The target is a DUF5615 domain-containing protein from a Chloroflexota bacterium: MKIYLDDCAYSKRLKRQLEAAGHQVQTPFDAGLSGQPDDVHLGYAAEHGWALLTYNADDFITLHEQSSAHAGLLIVCQDADMTKNMRYADIVQVVQNLAASDVPIAGQLYVLNYWKW

The starting binder is a nanobody (VHH) of 121 residues: QVQLVESGGGLVQAGGSLRLSCTASGYIDSIVGTAWYRQAPGKERELVAAIYRNGRTDYADSVKGRFTISRDNTKNTVSLQMDSLKPEDTAVYYCNARVLTPTGYYPDDFWGQGTQVTVSS

The site lies mainly in the target's C-terminal region: a helix carrying Gln96, Asn97, Ala100 and Ser101, a loop through Asp102 and Val103, a strand from Gln108 to Val111, and an aromatic end with Tyr114, Trp115 and Trp117. The binder's CDR2 meets the helix, while CDR3 follows the strand and the aromatic end. Numbering is sequential along each chain and follows no antibody scheme. All structures and outcomes here are computed predictions, and none was measured.

The first mutant combines Val32Leu in CDR1 with Asp58Tyr in CDR2, and ranks lower than the starting design. The binder's Val32 rests against target Ser101, Val103 and Trp115, while its Asp58 only grazes target Gln93 and Asn97. The larger side chains may crowd the interface, but the mutant cannot be placed reliably, so the cause is open.

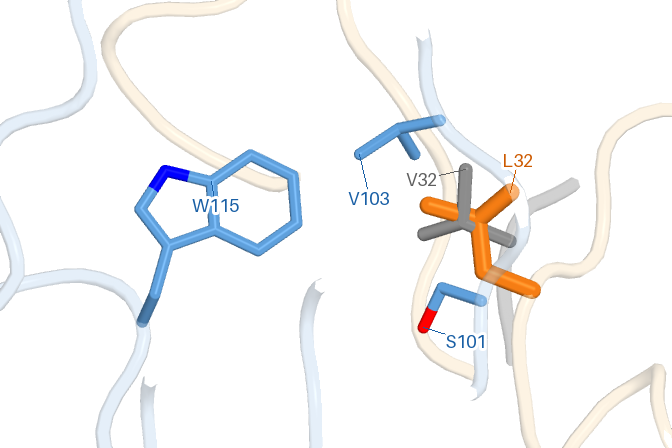
Val32Leu beside target Ser101, Val103 and Trp115, with the old side chain gray, the new one orange and target residues blue. Here and below, any dashes link polar atoms that lie close in one sampled model; some don't hold up in repeat predictions, and the text doesn't count them.

Pro107Ile, in CDR3, weakens predicted binding. The proline lies against target Tyr114 and Trp115, and with isoleucine no dependable complex emerges. Proline stacks well on aromatic rings and restrains its own backbone, so hydrophobicity alone is probably no substitute.

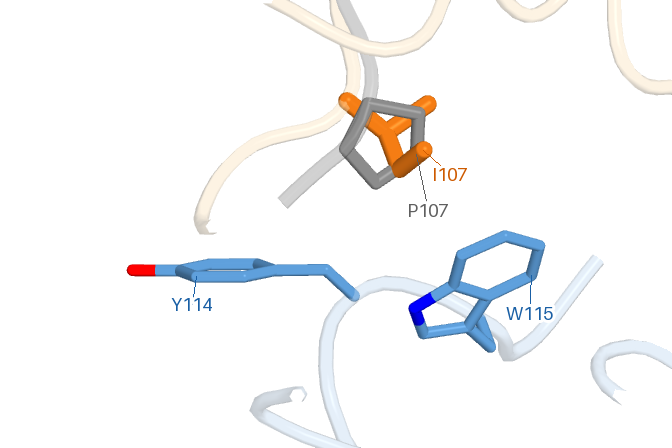
Pro107Ile with target Tyr114 and Trp115.

Pairing Val32Pro with Asn54Gly brings a large predicted loss. The binder's Asn54, in CDR2, touches target Ala100 and shares a backbone-to-backbone hydrogen bond with it. Glycine could loosen that turn, and proline could distort CDR1 where valine met the target, but the mutant's placement is too uncertain to tell.

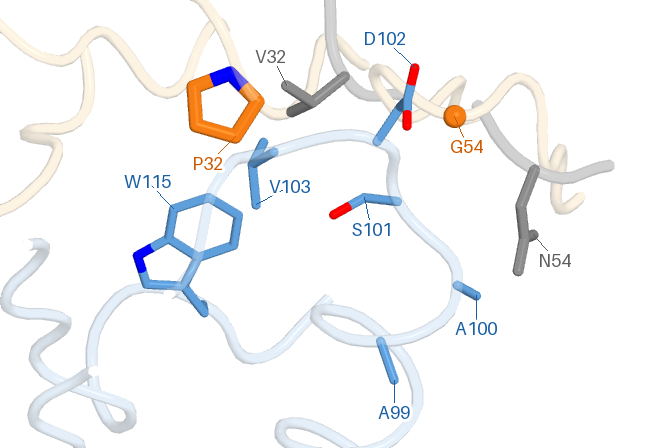
Val32Pro and Asn54Gly with target Ala99 through Val103 and Trp115.

With Tyr52Ile and Tyr106Leu, the design ranks lower. In CDR2, Tyr52 covers target Asn97, Ala100 and Trp117 and hydrogen-bonds to the asparagine and tryptophan; in CDR3, Tyr106 leans on target Tyr114. The new contacts cannot be trusted, though aliphatic side chains plausibly fit these surfaces less well than flat rings.

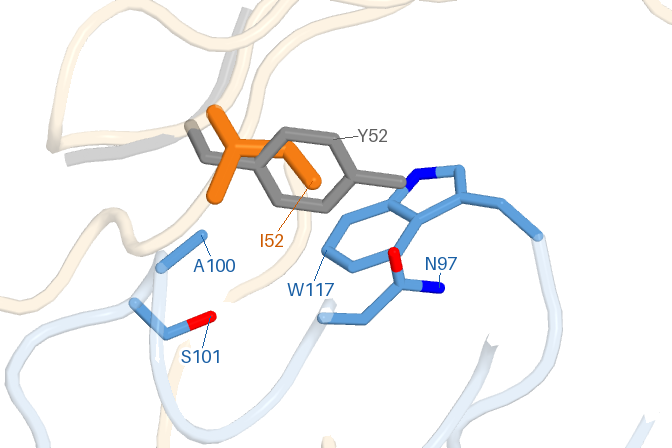
Tyr52Ile with target Asn97, Ala100, Ser101 and Trp117.

Val32Ala together with Tyr105Ile makes predicted binding much weaker. The binder's Tyr105, in CDR3, lies on target Leu109 and pairs its backbone with target Val111. Both substitutions shrink a contacting side chain, which may cost packing, but no convincing arrangement is found. The starting design remains the current lead.

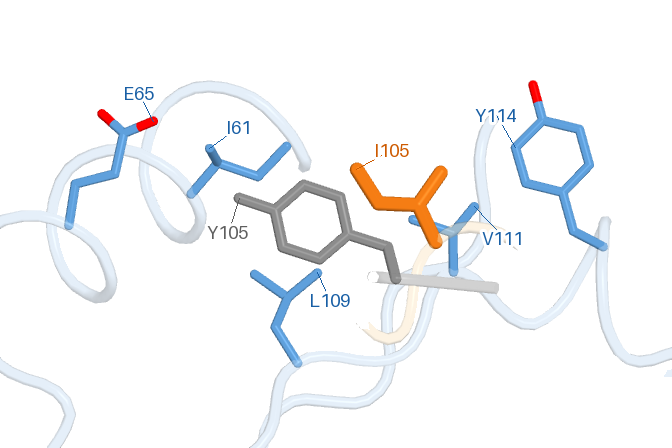
Tyr105Ile with target Ile61, Glu65, Leu109, Val111 and Tyr114.

Tyr52Phe with Leu100Arg gives a predicted gain and becomes the current lead. Phenylalanine gives up the tyrosine's hydrogen bonds but keeps its packing, suggesting that the ring matters more than the hydroxyl. In CDR3, Leu100 touched target Val103, Tyr110 and Trp115; arginine lies along target Val103, Pro104 and Trp115 and hydrogen-bonds to target Gln108 and Tyr110. Target Trp115 also gains contact with binder Arg98 and hydrogen bonds to the backbone of binder Gly104 and Tyr105, while losing touch with binder Val32. Neither substitution can be credited alone.

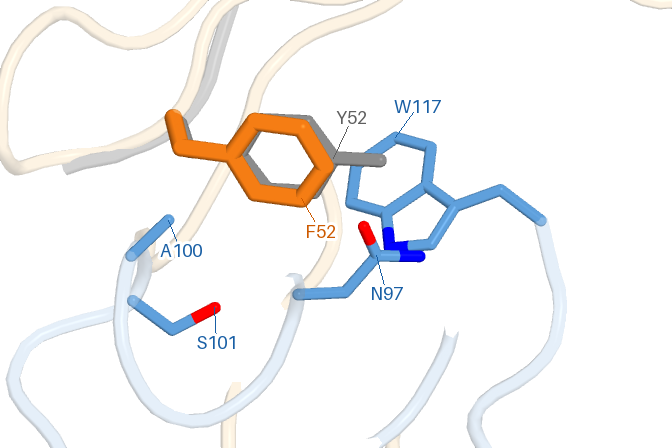
Tyr52Phe with target Asn97, Ala100, Ser101 and Trp117.

Tyr105Ser leaves predicted binding about the same and is not kept. The ring's packing against target His64 and Leu109 gives way to a hydrogen bond with that leucine's backbone, while the binder's backbone bonds to target Val111 and Trp115 persist. This position seems to work largely through its main chain.

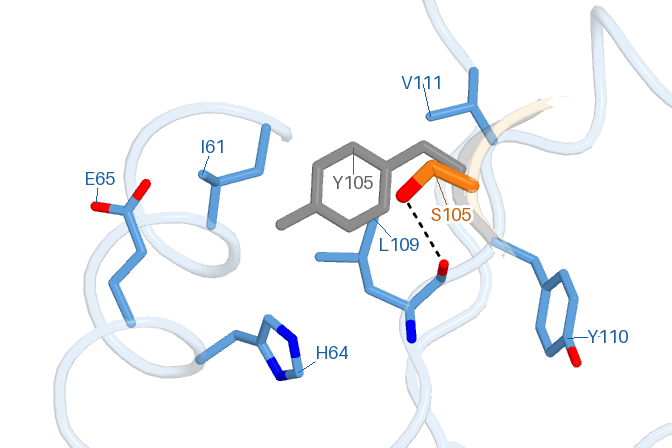
Tyr105Ser with target Ile61, His64, Glu65 and Leu109 through Val111.

Asn54Thr ranks about level with the current lead, which stays in place. Threonine preserves the backbone pairing with target Ala100, adds a hydrogen bond to that residue's backbone and touches target Asp102. The added contacts bring no evident benefit.

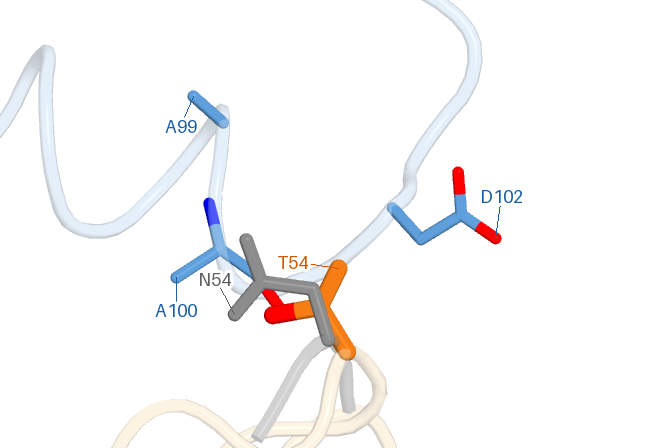
Asn54Thr with target Ala99, Ala100 and Asp102.

The mutant carrying Gly33Ile and Phe52Ile ranks far lower. Binder Gly33, in CDR1, only brushes target Trp117, which is also a partner of the binder's Phe52 ring. Added bulk at one position and a missing ring at the other could each disturb the fit, though there is no reliable complex to inspect.

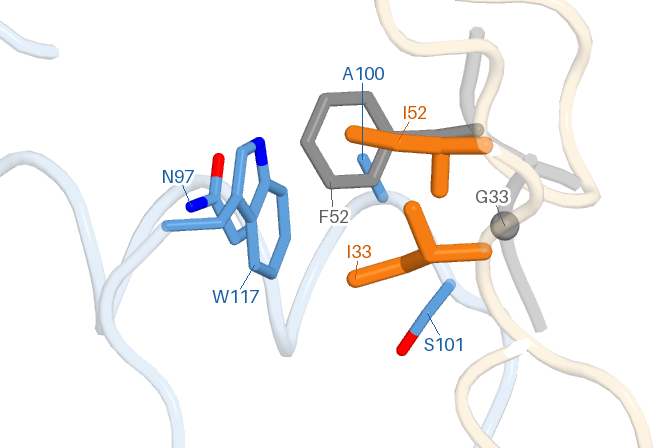
Phe52Ile and Gly33Ile with target Asn97, Ala100, Ser101 and Trp117.

Phe52Tyr plus Pro107Tyr produces a large predicted loss, and the binder's position becomes uncertain. Tyrosine at binder position 52 was compatible with the starting interface, so suspicion falls more on removing the proline from target Tyr114 and Trp115. The pair does not separate the two effects.

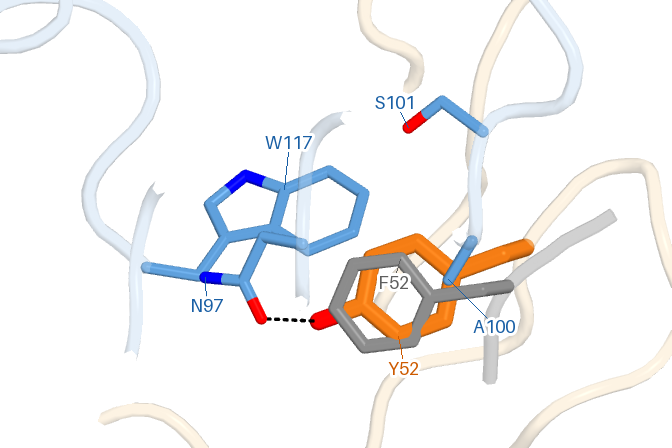
Phe52Tyr with target Asn97, Ala100, Ser101 and Trp117.

Arg98Lys, in CDR3, strengthens predicted binding and is carried forward. Arginine touched target Trp115 and Trp117 and hydrogen-bonded to the backbone of target Lys116; in this mutant, lysine keeps only the Trp117 contact. Target Trp115 regains binder Val32 but loses its links to binder Arg100, Gly104 and Tyr105. A slimmer cation may fit better beside the tryptophans, but the contacts do not explain the gain.

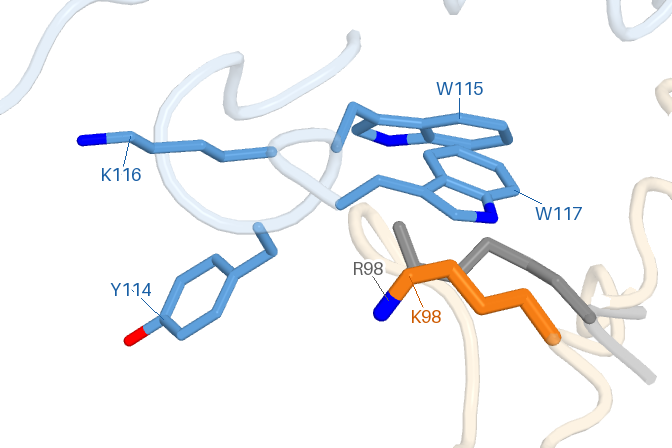
Arg98Lys with target Tyr114, Trp115, Lys116 and Trp117.

With Ser30Gly and Asn96Met added, the design ranks higher and becomes the current lead. Binder position 30, in CDR1, makes no lasting contact either way. At the base of CDR3, methionine reaches target Trp117, whereas asparagine had no stable partner on the target. A flexible nonpolar chain against the indole is a plausible explanation, although an effect of glycine on the loop cannot be excluded.

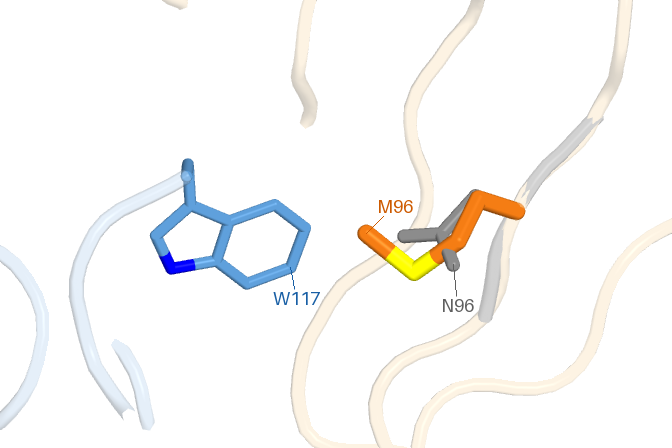
Asn96Met with target Trp117.

Thr34Leu combined with Phe52Ser leaves predicted binding much weaker. Serine retains only target Ala100 among the ring's partners, and leucine in CDR1 loses the threonine's faint contact with target Trp117. Neighbors shift too: binder Ala50 replaces Ala35 against that tryptophan, and binder Arg53 and Arg56 lose interactions with target Asp102 and Gln96, respectively. Loss of the ring is the likelier cause, though it is not isolated.

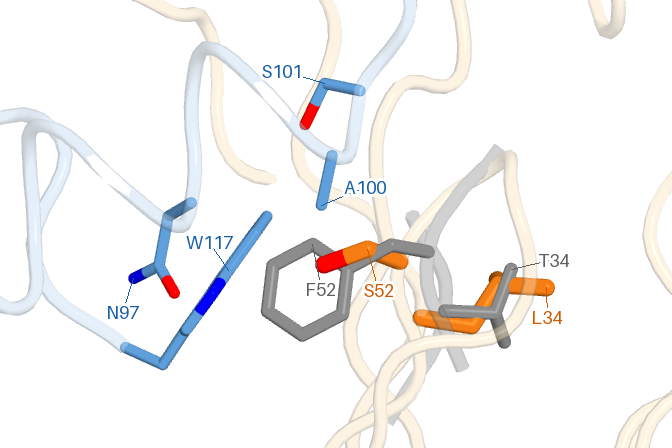
Phe52Ser and Thr34Leu with target Asn97, Ala100, Ser101 and Trp117.

Arg100Ile yields a predicted gain and joins the current lead. Arginine's hydrogen bonds to target Gln108 and Tyr110 disappear, as does its packing on target Val103 and Pro104, and isoleucine settles against target Tyr110 and Trp115. A compact hydrophobic group may suit these rings better than a long, charged one that is costly to immobilize and strip of water.

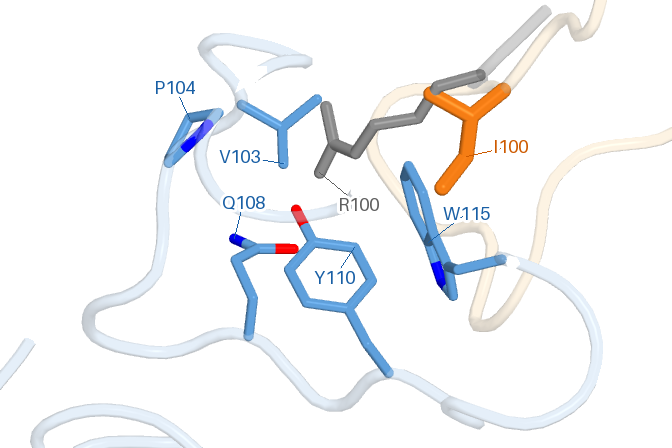
Arg100Ile with target Val103, Pro104, Gln108, Tyr110 and Trp115.

Pro107Ser ranks far lower. Serine hydrogen-bonds to the backbone of target Tyr114 but loses the proline's packing on that residue and target Trp115, and binder Arg53 loses its bond to the backbone of target Asp102. The polar contact apparently cannot repay the lost cover on the aromatic rings.

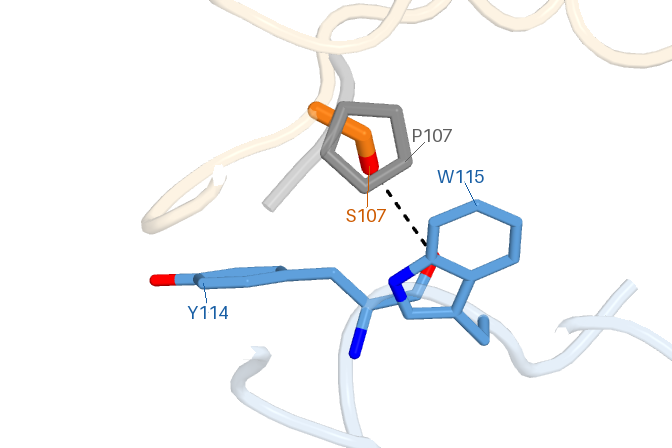
Pro107Ser with target Tyr114 and Trp115.

For Pro107Val, predicted binding is weaker, so the current lead stands. Valine touches target Trp115 but not Tyr114; binder Ile100 also parts from that tryptophan, and binder Arg53 again loses its hydrogen bond. Partial nonpolar packing may explain why the loss is smaller than with serine.

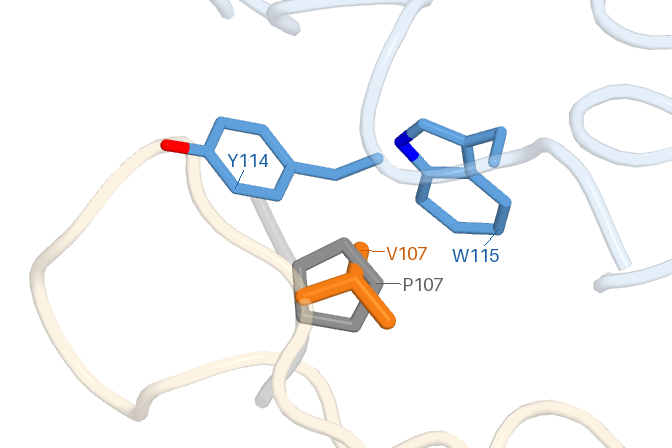
Pro107Val with target Tyr114 and Trp115.

The best design carries Ser30Gly, Tyr52Phe, Asn96Met, Arg98Lys and Leu100Ile. It ranks far higher than the start, and its interface is predicted with confidence. In this complex, binder Lys98 also hydrogen-bonds to the backbone of target Tyr114 and Lys116.

Its sequence is: QVQLVESGGGLVQAGGSLRLSCTASGYIDGIVGTAWYRQAPGKERELVAAIFRNGRTDYADSVKGRFTISRDNTKNTVSLQMDSLKPEDTAVYYCMAKVITPTGYYPDDFWGQGTQVTVSS

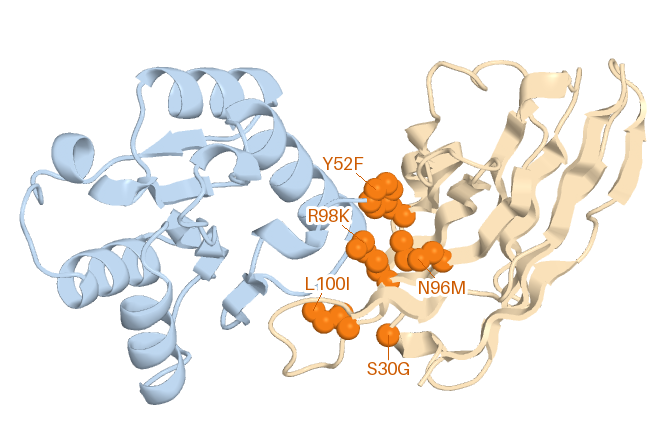
The whole final complex, with the target pale blue, the binder pale orange and side chains that differ from the start as orange spheres.

Against this target, the predictions favor close, largely nonpolar packing around the C-terminal aromatic residues. Target Trp117 is surrounded by binder Ala35, Leu47, Phe52, Met96 and Lys98, with lysine preferred to arginine. Isoleucine at binder position 100 suits target Tyr110 and Trp115, and proline at 107 suits target Tyr114 and Trp115. Binder Val32, Arg53 and Arg56 hold the target's helix and adjoining loop, while binder positions 54 and 105 supply backbone hydrogen bonds and tolerate threonine and serine, respectively.

The clearest change to avoid is replacing binder Pro107. The predictions also favor keeping an aromatic ring at binder position 52 and valine at 32, although that evidence comes only from paired substitutions. Extra hydrogen bonds alone are no dependable route to stronger predicted binding.